# Side chains at the interface of a FliW minibinder

A tyrosine on the flagellar assembly factor FliW, from Eubacteriales, lay against two helices of a 71-residue minibinder at once. Around it, this target offered hydrophobic side chains bordered by acidic loops.

The target sequence: MLTLKTRDYGTVEYEESDVLSFPDGLFGFTECKHFIPLCLEEGEDNSILLLQSIEMPEIAFVVINPFVLEPDYAPVLRHEELNYLQVSSENELSFYVICVLHEDYLDNTVNLKCPIILNPATRTGMQVILSDSPYEFRHRVGDFSALLENK

The starting binder: GFEELIEELEENLEELKEKPKINYKDYAVYFYRIIRFIEEAESMEEDEEGRKRFKGKLEELIELVEEKLEQ

Co-folded model of the target and the binder:
Amino acid sequence: MLTLKTRDYGTVEYEESDVLSFPDGLFGFTECKHFIPLCLEEGEDNSILLLQSIEMPEIAFVVINPFVLEPDYAPVLRHEELNYLQVSSENELSFYVICVLHEDYLDNTVNLKCPIILNPATRTGMQVILSDSPYEFRHRVGDFSALLENK
Amino acid sequence: GFEELIEELEENLEELKEKPKINYKDYAVYFYRIIRFIEEAESMEEDEEGRKRFKGKLEELIELVEEKLEQ
């Protein structure tokens, strides 16, 4: 059993088998190569997580399953990316997107263009840019639904 | 239909009203729950009156979340 003193979430206990490995880090955080996934809500729903960096205890990312926000989300990976992740198709992978939280709820954003992709069998992942997709780096949550439309 | 969803929203409002403040961890949880409420509402059959009532309650929850968030 291992421990990590985090800046904002106290001391976290974890096992080596809990660690997610990102050999190339994340965009802008290339030194952060190992993360602990922390469930933010009790239960079995892993659709929202905190990815806590082991290397930089002050760094953590709120990530959400993009299919919850956009059921038609259609990430297409390049052959090189599938090979890097050691899979033959996107169906073998888990997708998460970084959320940036603001005090004004409707200004919260998600990065649908740059998913964090995990091979659950190897617990190894990478972040990619979906260059040929219609997605953007900062999708305001207020723009996803007519129910939240400001008129 | 929307009656059950509105009841769940009201439970969240009551829960949140009991808290003097919330931190960003709690905020992320309500952010996720609101997304789930919207997703479920968008999958429902047409019921303009129910959808309008749901939207009003949803906006109430969003406002309370913002009010309770710590600086």

That tyrosine was the target's Tyr105, met by Phe31 and Ile34 from the binder's second helix and Ile62 and Glu66 from its third. Every structure and outcome here was computed, with nothing measured at the bench. Each mutant was compared with its parent, the best design up to that point.

## Glutamate 70 to arginine

With glutamate 70 to arginine, the mutant outperformed the parent in predicted binding. The glutamate, in a loop at the binder's end, had made no steady contact. Arginine lay against the target's Glu103 and formed a salt bridge with Asp104, so positive charge apparently suited this acidic loop. This mutant became the parent.

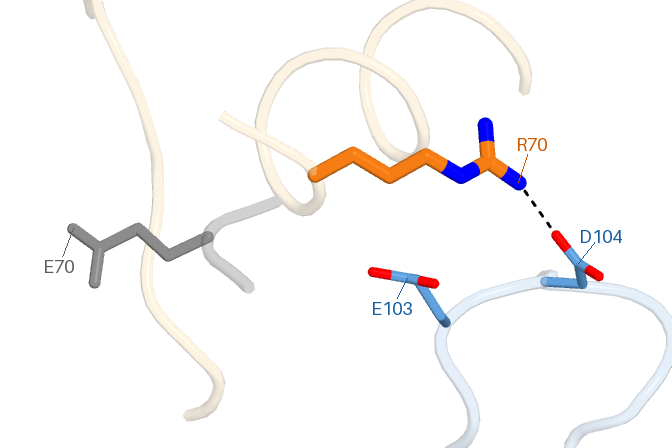
Glutamate 70 (gray, overlaid on the new pose) to arginine (orange), beside target Glu103 and Asp104 (blue). These views use one predicted model apiece and draw its polar contacts as dashes; the discussion ignores those that don't recur across predictions.

## Phenylalanine 54 to histidine

The complex bearing phenylalanine 54 to histidine was predicted to be looser than the parent's. On the third helix, phenylalanine had rested on the target's Leu147, a contact the more polar histidine did not keep. Binder Glu42 also lost its hydrogen bond to target Ser145, and the parent stayed.

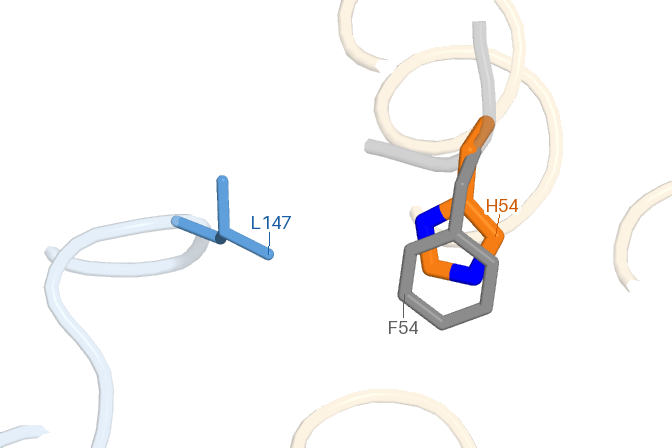
Phenylalanine 54 to histidine, with target Leu147.

## Phenylalanine 31 to tyrosine, arginine 51 to leucine, arginine 70 to asparagine

With phenylalanine 31 to tyrosine, arginine 51 to leucine and arginine 70 to asparagine, the complex was expected to form far less readily. No reliable pose emerged. The parent's Phe31 had nestled among target Cys99, Leu101, Tyr105, Asn108 and Val141, while its arginines reached target Leu147 and the acidic loop. A crowded hydroxyl or a missing salt bridge could have contributed, but the effects were inseparable.

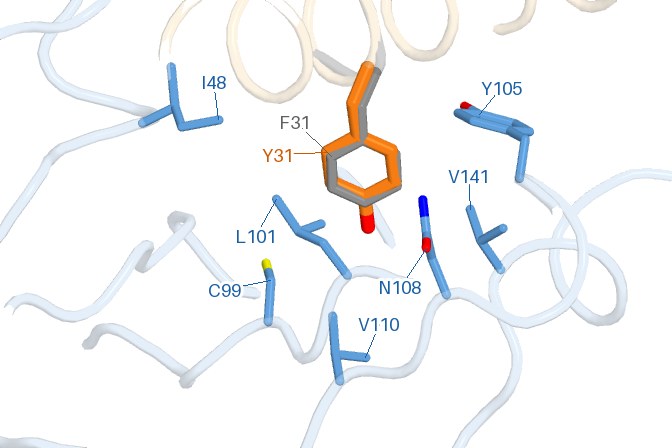
Phenylalanine 31 to tyrosine, among target Cys99, Leu101, Tyr105 and Val141.

## Isoleucine 62 to aspartate

The binder with isoleucine 62 to aspartate was predicted to bind far less avidly than the parent. Isoleucine had pressed against the target's Tyr105, and the mutant could not be placed with confidence. Aspartate probably removed that hydrophobic support while adding negative charge near an acidic loop.

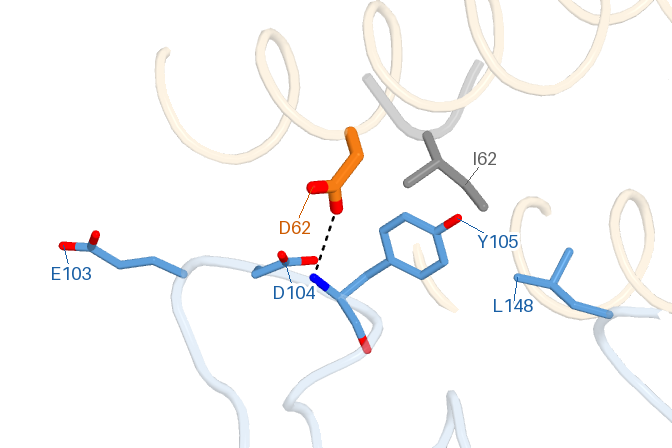
Isoleucine 62 to aspartate, near target Asp104, Tyr105 and Leu148.

## Leucine 58 to arginine

The leucine 58 to arginine mutant underperformed the parent in modelled binding. This third-helix leucine had only grazed target Leu147 and Leu148. Arginine gained a salt bridge to target Glu149, but binder Arg51 and Phe54 left Leu147, and binder Glu42 lost its hydrogen bond. The new charge pair seemingly cost more than it returned.

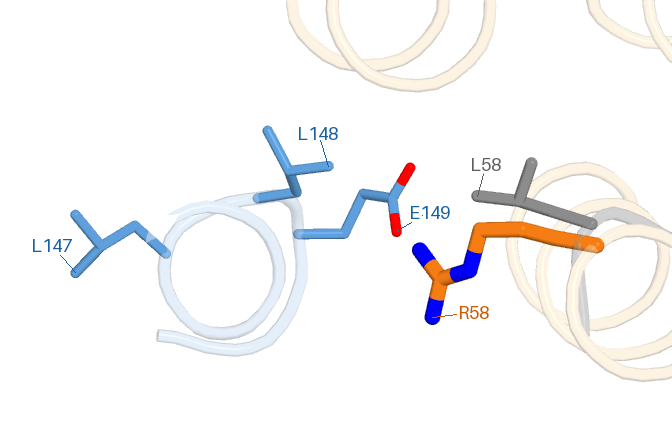
Leucine 58 to arginine, with target Leu147, Leu148 and Glu149.

## Phenylalanine 31 to aspartate

With phenylalanine 31 to aspartate, the predicted complex was far looser than the parent's. There was no trustworthy pose to inspect, but a small, charged side chain would presumably leave the ring's largely hydrophobic pocket unfilled and be costly to bury.

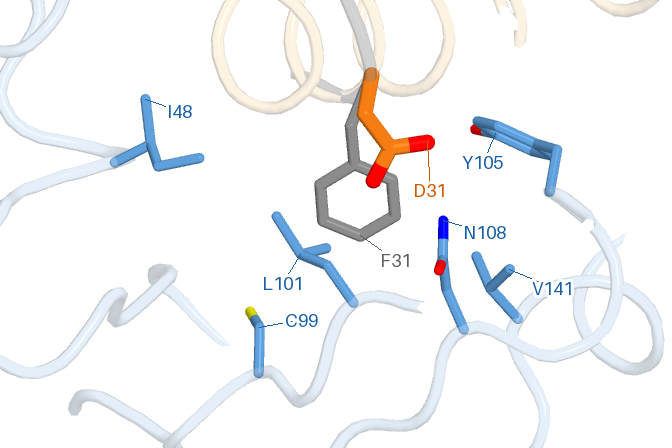
Phenylalanine 31 to aspartate, overlaid on the parent's pose among target Cys99, Leu101, Tyr105 and Val141.

## Phenylalanine 31 to leucine

After phenylalanine 31 to leucine, the complex was predicted to form far less readily. Again the pose was uncertain. Since leucine is also hydrophobic, the pocket beside target Tyr105 seemed to need the size and flat shape of the ring as well.

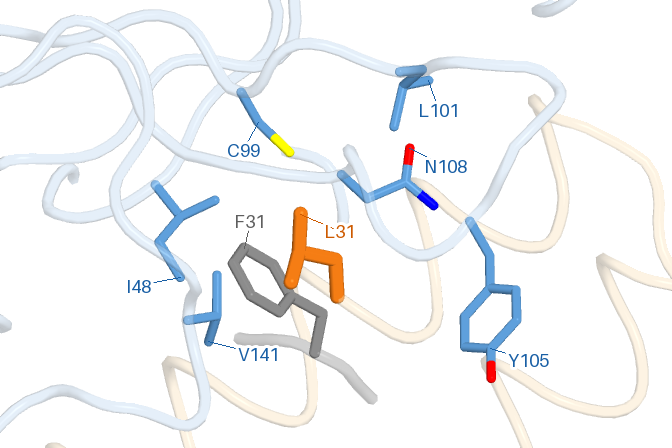
Phenylalanine 31 to leucine, among target Cys99, Leu101, Tyr105 and Val141.

## Arginine 36 to tyrosine, isoleucine 62 to leucine, leucine 69 to methionine

The binder carrying arginine 36 to tyrosine, isoleucine 62 to leucine and leucine 69 to methionine was expected to bind far less avidly. Position 36, on the second helix, lost its salt bridge to target Asp45, and position 69, on the third, lost touch with target Glu103. Binder Leu62 still met target Tyr105, although binder Arg51 slipped off target Leu147. No single mutation could be blamed.

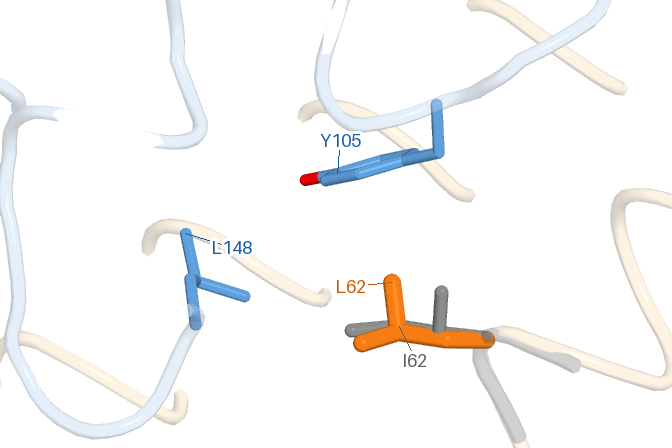
Isoleucine 62 to leucine, with target Tyr105 and Leu148.

## Arginine 33 to lysine

The arginine 33 to lysine mutant roughly paralleled the parent in predicted binding. From the second helix, either side chain formed a salt bridge with target Glu41, suggesting that charge mattered more than shape. The parent kept its arginine.

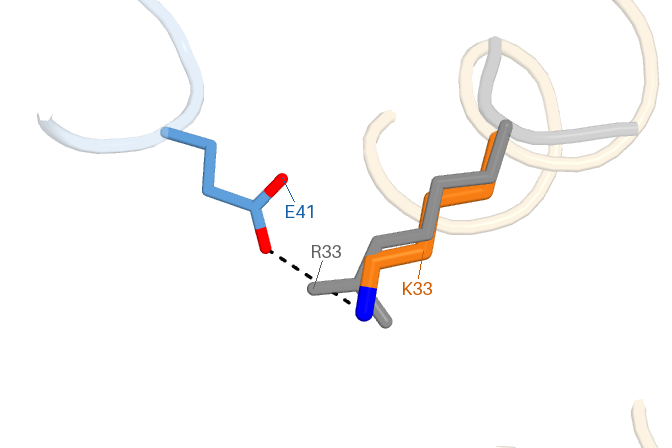
Arginine 33 to lysine, with target Glu41.

## Valine 29 to serine, tyrosine 32 to threonine, arginine 70 to glutamate

The complex with valine 29 to serine, tyrosine 32 to threonine and arginine 70 to glutamate was computed to be far looser. It had no dependable pose. The valine had touched target Leu40 and Glu41, while the tyrosine had covered target Ser47 and Ile48 and hydrogen-bonded to Asp45. Smaller side chains probably gave up that surface, and the third mutation undid an earlier gain.

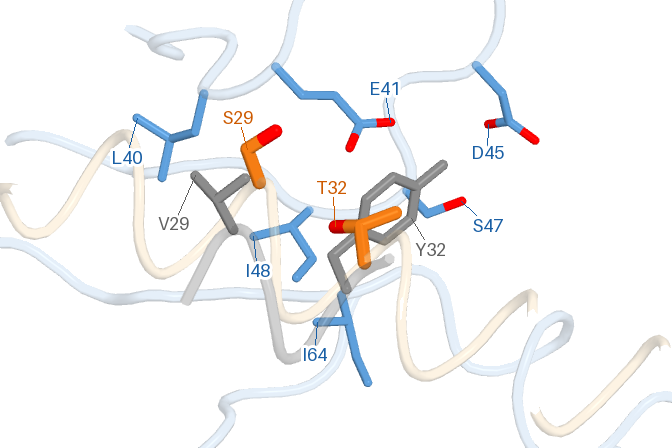
Tyrosine 32 to threonine and valine 29 to serine, near target Leu40, Glu41, Asp45 and Ile48.

## Lysine 25 to histidine, glutamate 66 to aspartate, arginine 70 to phenylalanine

With lysine 25 to histidine, glutamate 66 to aspartate and arginine 70 to phenylalanine, the complex was predicted to form far less readily. Histidine still touched target Tyr9, and aspartate kept the hydrogen bond to the backbone of target Tyr105. Phenylalanine reached target Glu103 but could not pair with Asp104. That may have left repulsion between binder Asp66 and target Asp104 uncompensated, though no mutation was tested alone.

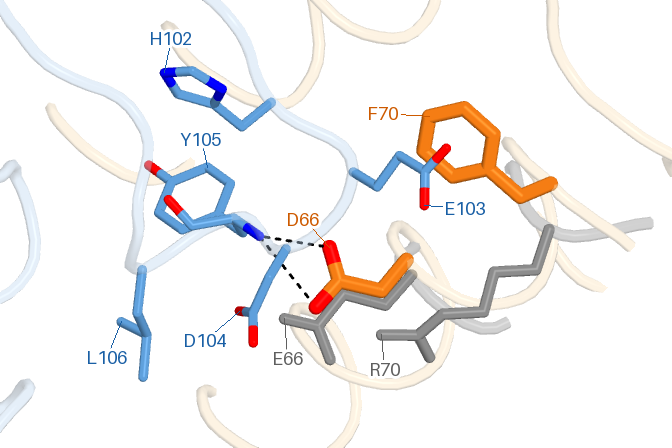
Glutamate 66 to aspartate and arginine 70 to phenylalanine, beside target Glu103, Asp104 and Tyr105.

## Tyrosine 24 to isoleucine, tyrosine 27 to phenylalanine, glutamate 39 to histidine

The binder with tyrosine 24 to isoleucine, tyrosine 27 to phenylalanine and glutamate 39 to histidine was expected to bind far less avidly. Its placement was unresolved. On the parent's second helix, both tyrosines had leaned on target Leu101, while the glutamate merely brushed target Val68. Binder Tyr27 had also hydrogen-bonded to the target's Asn108 and His102 backbone, so its lost hydroxyl was one plausible cause.

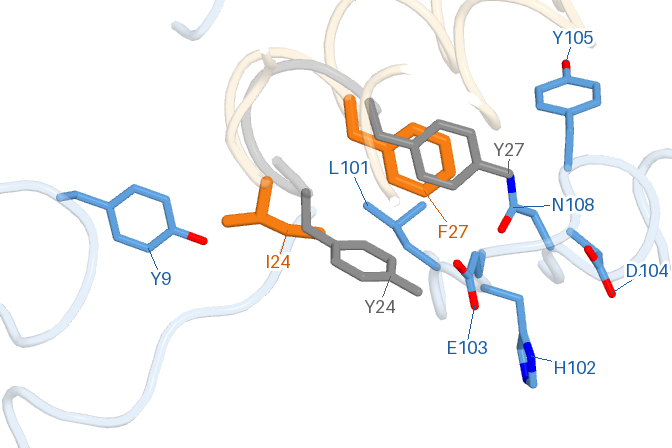
Tyrosine 27 to phenylalanine and tyrosine 24 to isoleucine, near target Leu101, His102 and Asn108.

## Tyrosine 24 to lysine

The tyrosine 24 to lysine mutant surpassed the parent in predicted binding. Lysine traded target Leu101 for Asp8 and Tyr9, forming a salt bridge with Asp8 that perhaps outweighed the like charge of nearby target Arg7. Binder Phe31 gained a backbone hydrogen bond to target Tyr105, though several weaker-ranked mutants had shown that too. This mutant became the parent.

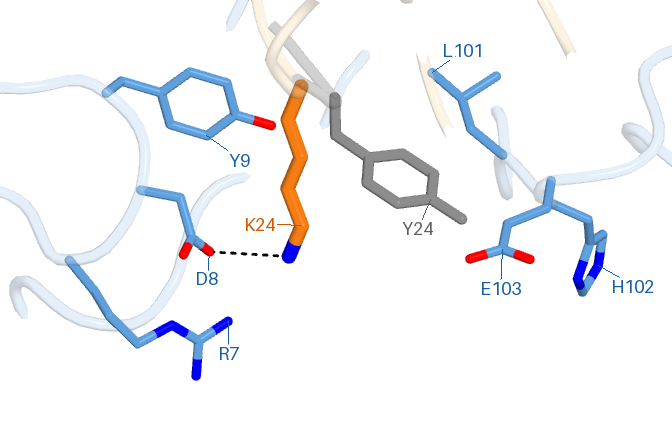
Tyrosine 24 to lysine, with target Arg7, Asp8, Tyr9 and Leu101.

## Lysine 24 to glutamate, arginine 33 to lysine, leucine 69 to tyrosine

With lysine 24 to glutamate, arginine 33 to lysine and leucine 69 to tyrosine, the modelled complex was far looser than the parent's. Glutamate faced target Asp8 with a like charge, binder Lys33 scarcely reached target Glu41 this time, and tyrosine preserved the contact with target Glu103. The lost salt bridges offered a likely explanation.

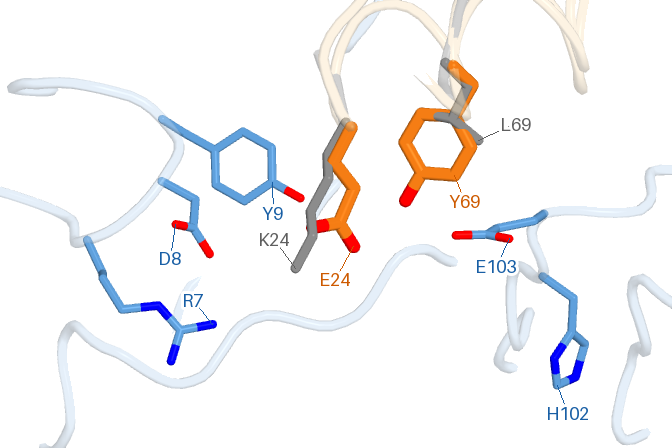
Lysine 24 to glutamate and leucine 69 to tyrosine, with target Arg7, Asp8 and Glu103.

## Lysine 24 to tyrosine, glutamate 39 to arginine, leucine 69 to phenylalanine

After lysine 24 to tyrosine, glutamate 39 to arginine and leucine 69 to phenylalanine, the complex was predicted to form more readily. The restored tyrosine lay on target Val62 and Leu101, hydrogen-bonding to the latter's backbone. Arginine reached target Pro71 and hydrogen-bonded to the backbone of the target's own Leu69, while phenylalanine stayed against target Glu103. Binder Tyr32 also broadened its contacts. The credit belonged to the combination, which became the parent.

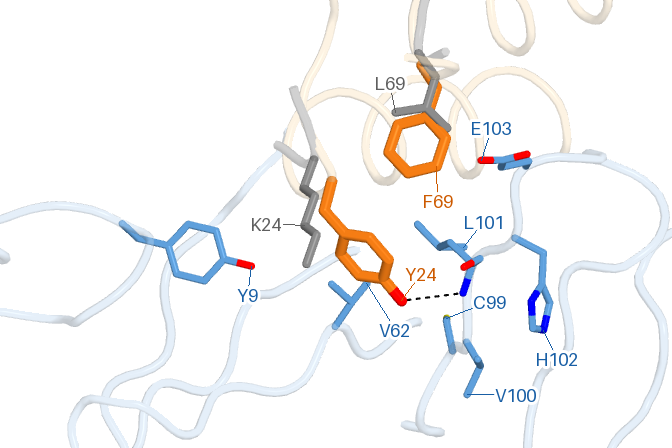
Lysine 24 to tyrosine and leucine 69 to phenylalanine, with target Val62, Leu101 and Glu103.

## Tyrosine 24 to phenylalanine

The binder with tyrosine 24 to phenylalanine was expected to bind less avidly than the parent. The ring kept target Val62 and Leu101 and added Tyr9, but the backbone hydrogen bond vanished, suggesting that the hydroxyl had helped. Binder Arg39 also lost its hydrogen bond, and the tyrosine stayed.

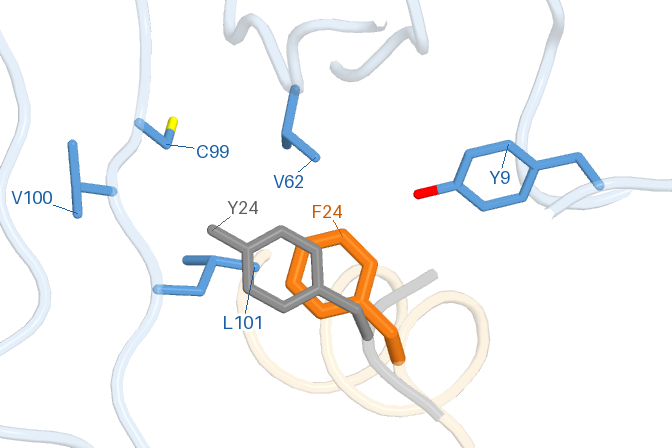
Tyrosine 24 to phenylalanine, with target Tyr9, Val62 and Leu101.

## What FliW wanted from a binder

The best design carried glutamate 39 to arginine, leucine 69 to phenylalanine and glutamate 70 to arginine. It ranked far above the start in predicted binding, with a confidently modelled interface.

Its sequence: GFEELIEELEENLEELKEKPKINYKDYAVYFYRIIRFIREAESMEEDEEGRKRFKGKLEELIELVEEKFRQ

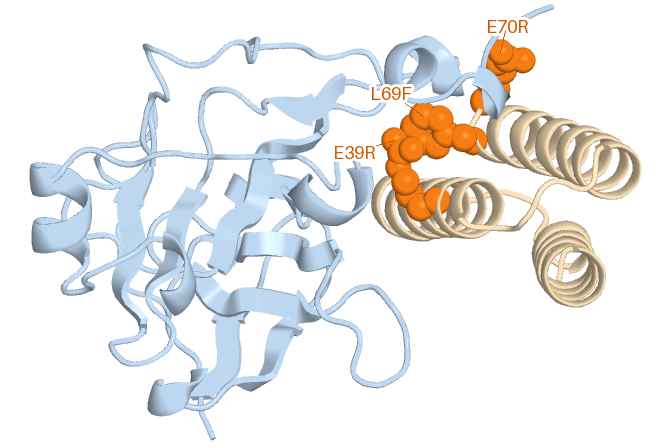
The final complex, with FliW pale blue, the binder pale orange and side chains that differ from the start as orange spheres.

The predictions favored a hydrophobic center around target Tyr105, with phenylalanine at binder position 31 and a nonpolar side chain such as isoleucine at 62. Around it, they favored hydrogen-bonding tyrosines at 24, 27 and 32, although lysine also served at 24 and the other two were changed only in combinations. Toward the target's acidic loops, they favored positive charge at binder position 70 and probably at 33 and 36. Arg39 and Phe69 of the binder were supported only as part of a group.

They disfavored aspartate at 31 or 62, even leucine at 31, and mutations at 54 or 58 that cost the third helix contact with target Leu147, including one that offered a salt bridge in exchange.